# Reviewing a minibinder against AhpD

The binder covers a surface of the alkyl hydroperoxide reductase AhpD from Rhodopseudomonas palustris where an extended loop runs beside a group of helices. The loop presents arginines and exposed backbone, while the helices frame a largely hydrophobic pocket with a polar rim.

Target sequence: MTIEVLKERIPDFAKDVRLNLSSMASDETLGEQTKYGLLVATAIATRNVEVIAAIEAEAAGKLSPAALGAAKSAAAIMAMNNVYYRFVHLASNKDYATMPARLRMNVIANPGVDKADFELWSLAVSAINGCGMCIDSHEKVLLQAGVSTAAIQTAVRFAAIMQSVAVSIEAGAASLAVAAE

Starting binder sequence: RLSMEEEIRLIFKAAYEDFEDFLEEDLEELERRGEGDNLDAVEEAIKDAFNTFLPQLRYHLSDLFYRRRQEQ

In silico complex, binder last:
Amino acid sequence: MTIEVLKERIPDFAKDVRLNLSSMASDETLGEQTKYGLLVATAIATRNVEVIAAIEAEAAGKLSPAALGAAKSAAAIMAMNNVYYRFVHLASNKDYATMPARLRMNVIANPGVDKADFELWSLAVSAINGCGMCIDSHEKVLLQAGVSTAAIQTAVRFAAIMQSVAVSIEAGAASLAVAAE
Amino acid sequence: RLSMEEEIRLIFKAAYEDFEDFLEEDLEELERRGEGDNLDAVEEAIKDAFNTFLPQLRYHLSDLFYRRRQEQ
Repeated sequence: MTIEVLKERIPDFAKDVRLNLSSMASDETLGEQTKYGLLVATAIATRNVEVIAAIEAEAAGKLSPAALGAAKSAAAIMAMNNVYYRFVHLASNKDYATMPARLRMNVIANPGVDKADFELWSLAVSAINGCGMCIDSHEKVLLQAGVSTAAIQTAVRFAAIMQSVAVSIEAGAASLAVAAE
Repeated sequence: RLSMEEEIRLIFKAAYEDFEDFLEEDLEELERRGEGDNLDAVEEAIKDAFNTFLPQLRYHLSDLFYRRRQEQ
């Protein structure tokens, strides 16, 4: 079990993170495509190659090629939009809000999978990247599609856990590298 | 200081400018490849331009309403 391999990488100072990872791994409240696409998208958003590799291995055989591609696309496009639209929101000069963005984002309208799944994955990635306006945009579409606030909260909980796993592994690896010197 | 309506109109114009620019780029690429009279390819380019236009419009409007809500 590849999530089990990640658990072994989490040092004892992050015991809570290890327990949360176990709870996420056993959580069956989301559908299979929804859950595993979410895990892939949020893992990519952590930018930790060890987490990404383990989660893609965990998702192997649980996602069609189209769903795997869409989860990767959600992470990639939100990496772009979370930077650009947070800039537009944060800049005191509001001219940027009415200027052409010159950014292609076709996949948001045509993700090749259930649109609600793509929006949920995009919301969770946006939470990791800290774009509040992006979160609100995705939440509106999700609520209109009938996705519950409980499901949205679960997706964000998984994003929070994924980020904490990446940080814990990196913090533990840095300590071990120094000690081996 | 623009009214809500004025800002919505400017947002639409900006997204439409990108729509036109992206469609022109894609049609020029089709011509370069000798596919400028391939109906299916032209229709796909138009679809792609709309598929970027609508999310861009959504994101810019979401920013506007997010900002105005925080000012209240």

Helix 1 of the 72-residue binder follows the target from Thr98 to Arg104. Helix 2 crosses the loop and reaches the pocket around Tyr85 and Cys134. Every target residue named here is numbered 78 or higher, and lower numbers belong to the binder. All structures and changes in binding are computed by a model, and none is measured.

## E7L, F22V, D48L and Y59W

In the starting binder, Glu7 rests on target Thr98, Phe22 lies along Arg102, Leu103 and Arg104, and Asp48 grazes Asn106. Tyr59 sits among Asn81, Tyr85, Cys134 and His138, hydrogen bonding to the histidine.

Predicted binding is weaker, so the starting design stays. Trp59 reaches Met78 and Ile108 but loses that hydrogen bond, and Val22 retains only Arg104. Reduced loop coverage or an oversized ring in the pocket could be responsible.

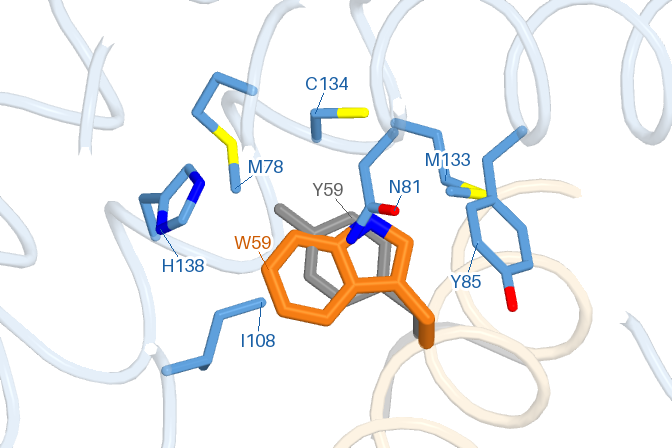
Y59W near target Met78, Tyr85 and His138, with the old side chain gray, the new one orange and target residues blue. Dashes in these pictures mark polar contacts in a single prediction; a bond that most other predictions lack is treated as absent in the text.

## T52Y, R58V, Y59M and Y66N

Binder Thr52 hydrogen bonds to the backbone of target Met105 and Asn106. Arg58 forms a salt bridge with Glu119 and hydrogen bonds to Ser137 and His138. Tyr59 occupies the pocket, and Tyr66 covers His89, Gly132, Met133 and Asp136.

This design ranks far lower than the start and is dropped. Tyr52 gives up the backbone bonds, Val58 loses the polar network, Met59 no longer reaches His138, and Asn66 has only a hydrogen bond to Asp136. Weakening several anchors together probably explains the large loss.

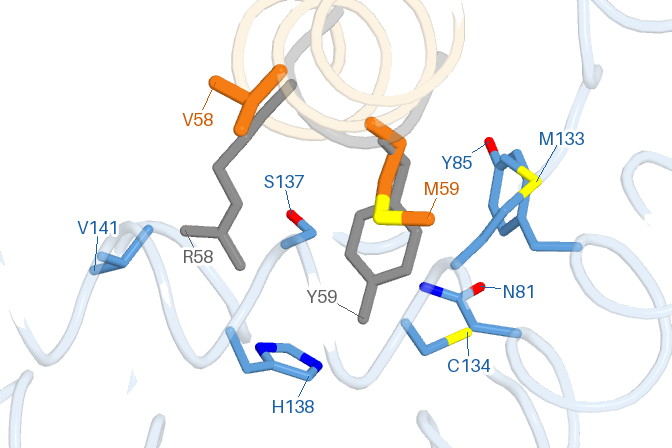
Y59M and R58V beside target Tyr85, Cys134, Ser137 and His138.

## D63Y and Y66F

Binder Asp63 lies against target Met133, next to the patch from His89 to Asp136 that Tyr66 covers.

The pair is predicted to destabilize the complex and is not kept. Tyr63 adds contacts with Val88, His89 and Ala97, but Phe66 holds only His89. The new ring at 63 may displace its neighbour.

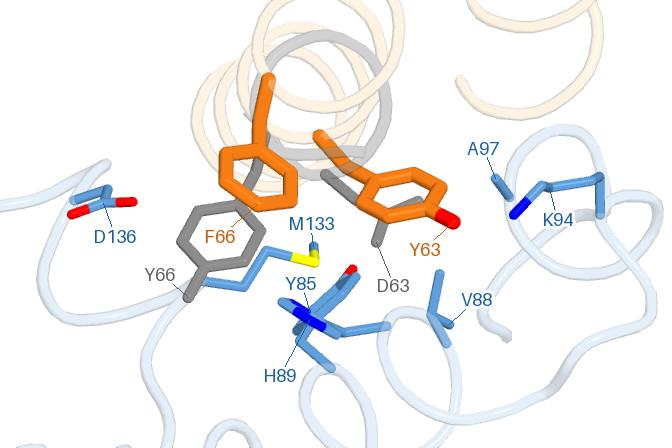
D63Y and Y66F with target Val88, His89, Met133 and Asp136.

## Q56E and Y59F

Binder Gln56 touches target Met105 and hydrogen bonds to the Leu103 backbone, while Tyr59 bonds to His138 in the pocket.

Predicted binding is improved, making this the best design so far. Glu56 bonds to the Ala101 backbone instead, Phe59 nestles among Met78, Tyr85, Ile108 and Cys134, and binder His60 gains a bond to the Met99 backbone. A ring without a hydroxyl may suit these mostly nonpolar walls, although either substitution could supply the gain.

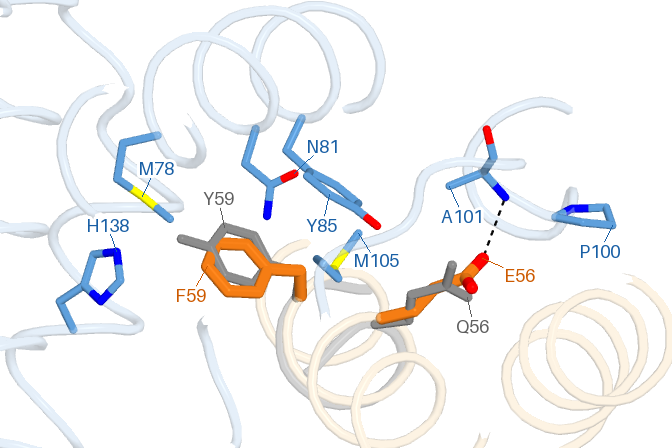
Y59F and Q56E among target Met78, Tyr85, Ala101 and Met105.

## D18Q, R58H, D63G and Y66V

Binder Asp18 bonds to the backbone of target Ala101 and Arg102 and pairs with the arginine's charge. Arg58 links Glu119, Ser137 and His138, while Asp63 and Tyr66 both lean on Met133.

The design is predicted to bind far worse than the best so far and is set aside. Gln18 and His58 keep some hydrogen bonding but lose the salt bridges, Gly63 hardly meets Met133, and Val66 touches only Asp136. Lost charge pairing and packing probably add up, and glycine may also loosen the helix.

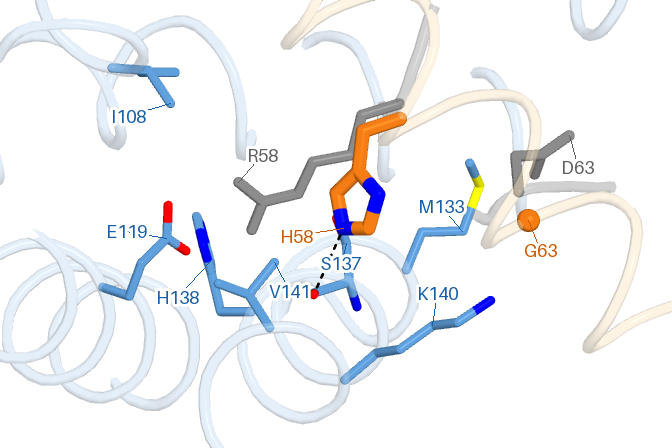
R58H and D63G near target Glu119, Met133, Ser137 and His138.

## E17Q and H60S

Binder Glu17 touches target Pro100. His60 lies against Tyr85 and hydrogen bonds to it and to the Met99 backbone.

Predicted binding is essentially unchanged, and neither substitution is adopted. Gln17 still touches Pro100, whereas Ser60 only brushes Tyr85. The histidine's bonds apparently bring little net benefit, perhaps because water can satisfy the same groups.

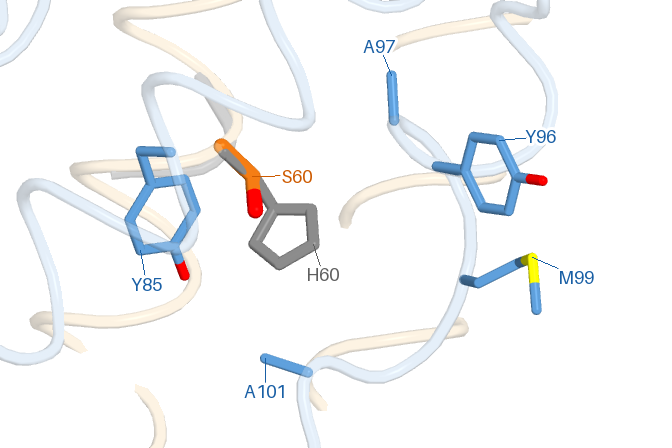
H60S beside target Tyr85, Ala97 and Met99.

## T52Q, S62D and Y66L

Binder Thr52 bonds to the target backbone at Met105 and Asn106. Ser62 touches Met133 and bonds to Ser137, and Tyr66 spans the patch between His89 and Asp136.

Together these substitutions are predicted to stabilize the complex, and all are carried forward. Gln52 bonds to the backbone of Leu103 and Met105 while lying along Arg104. Asp62 keeps the Ser137 bond and adds a salt bridge to Lys140, and Leu66 still covers His89 and Met133. The new charge pair and the longer reach along the loop are both plausible contributors.

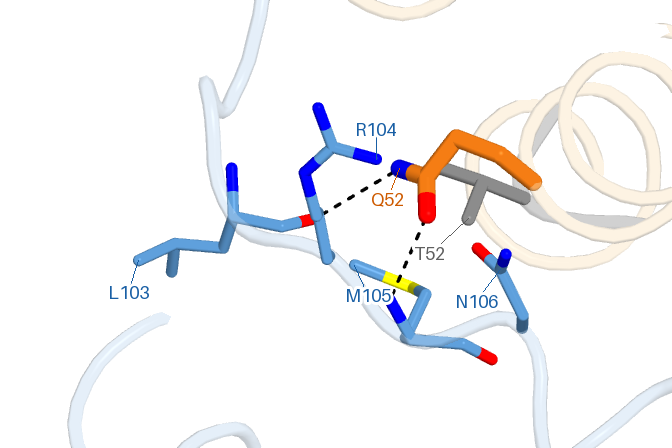
T52Q along target Leu103, Arg104, Met105 and Asn106.

## H60Q and L66K

Binder His60 now contacts target Tyr85, Ala97 and the Met99 backbone, and Leu66 sits over His89 and Met133.

Predicted binding is reduced, so the best design so far stands. Gln60 retains only Tyr85. Lys66 keeps the leucine's partners and even adds a salt bridge to Asp136. Since serine is tolerated at 60, suspicion falls on placing a charge over Met133, but the contacts do not settle the cause.

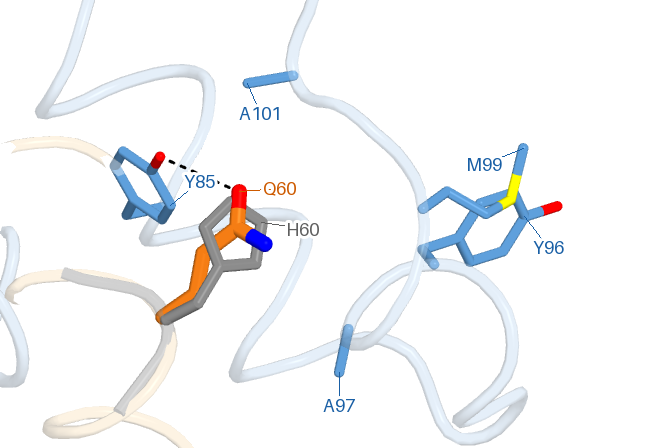
H60Q with target Tyr85, Ala97 and Met99.

## E17Q, Q52N, E56Q and Q70E

Binder Glu17 rests on target Pro100, Gln52 and Glu56 hydrogen bond to the loop backbone, and Gln70 only skims His89.

The design ranks about level with the best so far and is not taken up. Asn52 bonds to Met105 and Asn106, Gln56 preserves the Ala101 bond, and Glu70 gains a bond to His89. This suggests that charge is dispensable at 17 and 56, and points tentatively to Phe59 in the earlier gain.

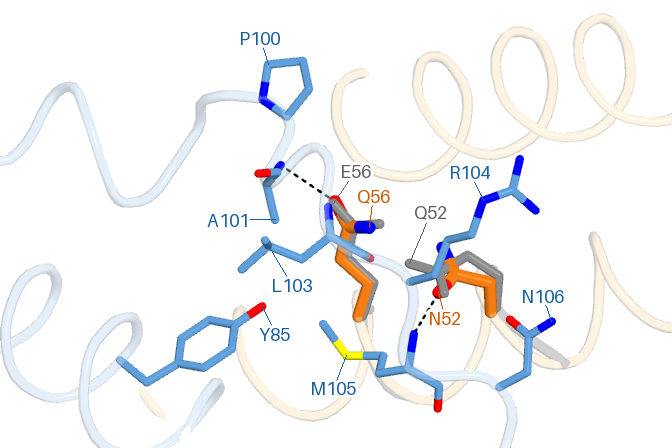
E56Q and Q52N along target Ala101, Leu103, Met105 and Asn106.

## E17Q, Q52N, P55A and L66Y

The same substitutions at binder Glu17 and Gln52, on the target loop, are now combined with changes at Pro55, which contacts Met105, Ile108 and Ala109, and Leu66, which contacts His89 and Met133.

Predicted binding hardly moves, and the best design so far is retained. Asn52 bonds to the backbone of Met105 and Asn106, Ala55 lets go of Ala109, and Tyr66 regains Gly132 and Asp136. The broader reach of tyrosine seems to offer little over leucine, though opposing effects could cancel.

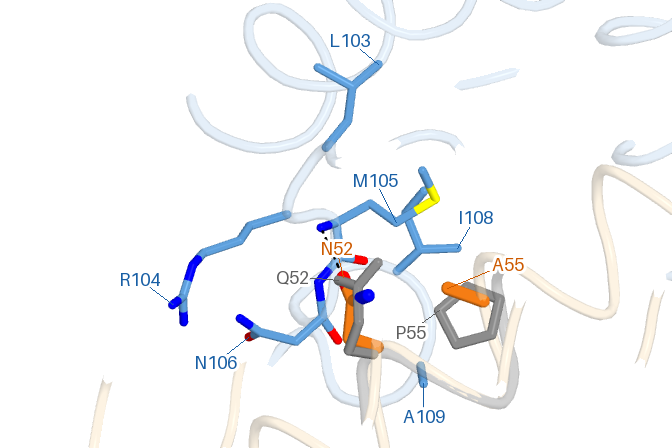
Q52N and P55A near target Met105, Asn106, Ile108 and Ala109.

## E35L, L39E, P55A and Q70E

Glu35, in the binder's loop, and Leu39, in helix 2, have no lasting contact with the target. Pro55 meets Met105, Ile108 and Ala109, and Gln70 lies at the edge of His89.

Predicted binding is slightly stronger, and this becomes the best design so far. Ala55 keeps Met105 and Ile108, Glu70 hydrogen bonds to His89, and Gln52 adds a bond to the Asn106 backbone. Leu35 and Glu39 remain off the interface. Removing a proline may favor the helix, but P55A and Q70E each also appear in designs with no gain, so the source of this small one is uncertain.

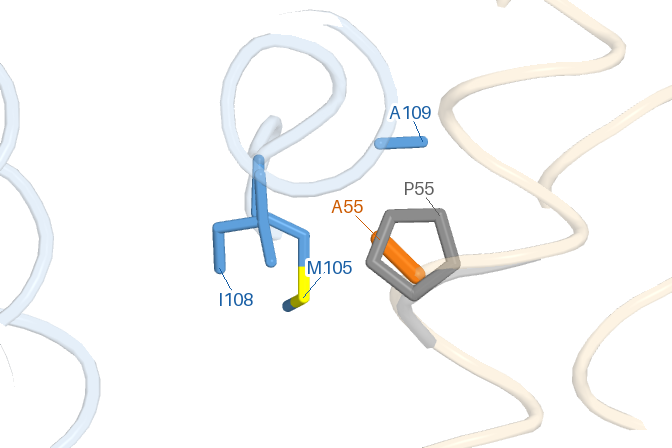
P55A against target Met105, Ile108 and Ala109.

## Q52N and H60G

Binder Gln52 bonds to the backbone of target Leu103, Met105 and Asn106, while His60 engages Tyr85, Ala97 and Met99.

The design is predicted to bind about as well as the best so far, which stays in place. Asn52 holds Met105 and Asn106, and Gly60 makes almost no contact. Either amide seems able to serve at 52, and the side chain at 60 again looks optional.

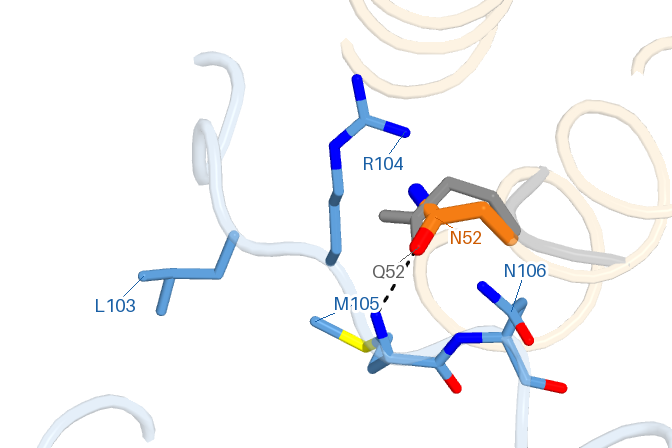
Q52N beside target Leu103, Arg104, Met105 and Asn106.

## D18S and H60S

Binder Asp18 touches target Pro100, bonds to the backbone of Ala101 and Arg102, and forms a salt bridge with Arg102. His60 sits against Tyr85 and Ala97.

This design ranks lower and is discarded. Ser18 preserves the backbone bonds but not the packing or salt bridge. Binder Glu25 also releases Arg102, although Glu17 picks it up. Because H60S is tolerated in an earlier design, the loss of Asp18 is the likelier cause.

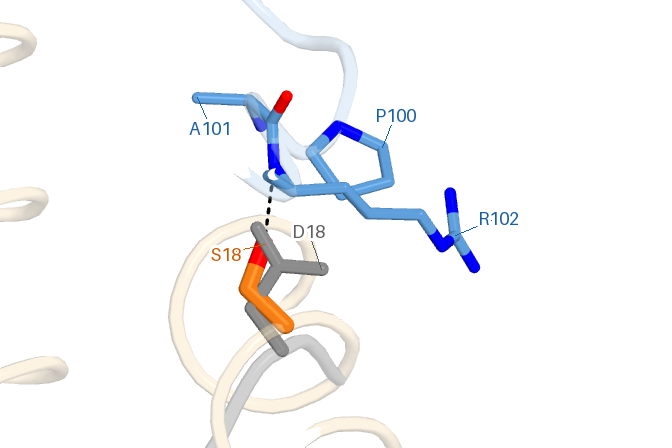
D18S next to target Pro100, Ala101 and Arg102.

## F22D, E56V, H60V and L66S

Binder Phe22 covers target Arg102 through Arg104, Glu56 bonds to the Ala101 backbone, His60 bonds to Tyr85 and Met99, and Leu66 shields His89 and Met133.

Predicted binding is much weaker, and none of the substitutions is kept. Asp22 gains a salt bridge to Arg104 but leaves Arg102 and Leu103, while Asp18 and Glu25 lose their bridges to Arg102. Val56 and Ser66 scarcely reach the target, and Val60 touches only Ala97. The added charge pair probably cannot repay so much lost packing and bonding.

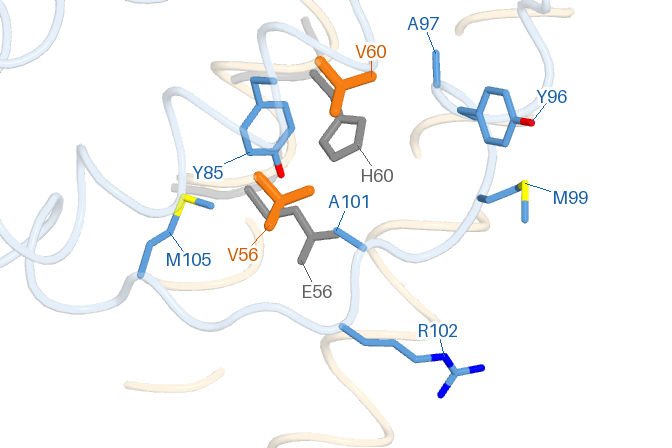
H60V and E56V among target Tyr85, Ala97, Ala101 and Met105.

## The substitutions carried forward

The best design overall carries E35L, L39E, T52Q, P55A, Q56E, Y59F, S62D, Y66L and Q70E. It ranks far higher than the start, and its interface is modelled with confidence.

Final binder sequence: RLSMEEEIRLIFKAAYEDFEDFLEEDLEELERRGLGDNEDAVEEAIKDAFNQFLAELRFHLDDLFLRRREEQ

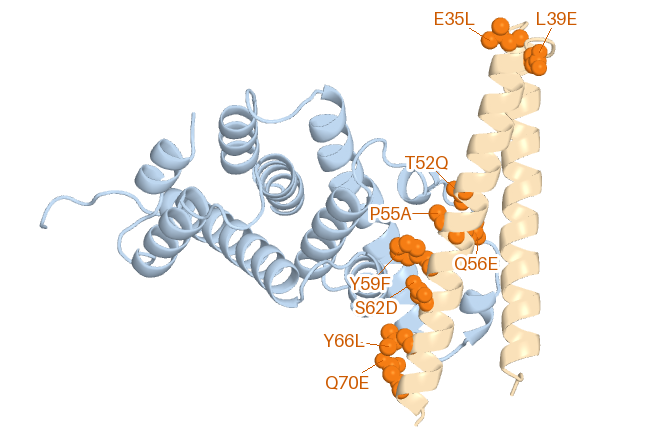
The whole final complex, with the target pale blue, the binder pale orange and side chains that differ from the start as orange spheres.

## What this target wants from a binder

Along the target loop, the predictions favor acidic binder residues facing Arg102 and Arg104, particularly Asp18, with Phe22 lying across the same stretch. They also favor side chains that hydrogen bond to the exposed backbone: glutamine or asparagine at 52, and glutamate or glutamine at 56.

On the target helices, the favored arrangement puts Phe59 in the pocket, Arg58 opposite Glu119, Asp62 opposite Lys140, and leucine or tyrosine at 66 over His89 and Met133. Binder positions 17, 55 and 70 tolerate the alternatives tried, and 60 accepts even serine or glycine.

Designs rank lower when they remove the charge at 18 or 58, shrink Phe22, put tryptophan or methionine at 59, replace Asp63, or place a small or charged residue at 66. These substitutions always come with others, so each individual preference is an inference. Overall, the predictions favor preserving the hydrophobic contacts and the charge pairs around them, and avoiding trades of one for the other.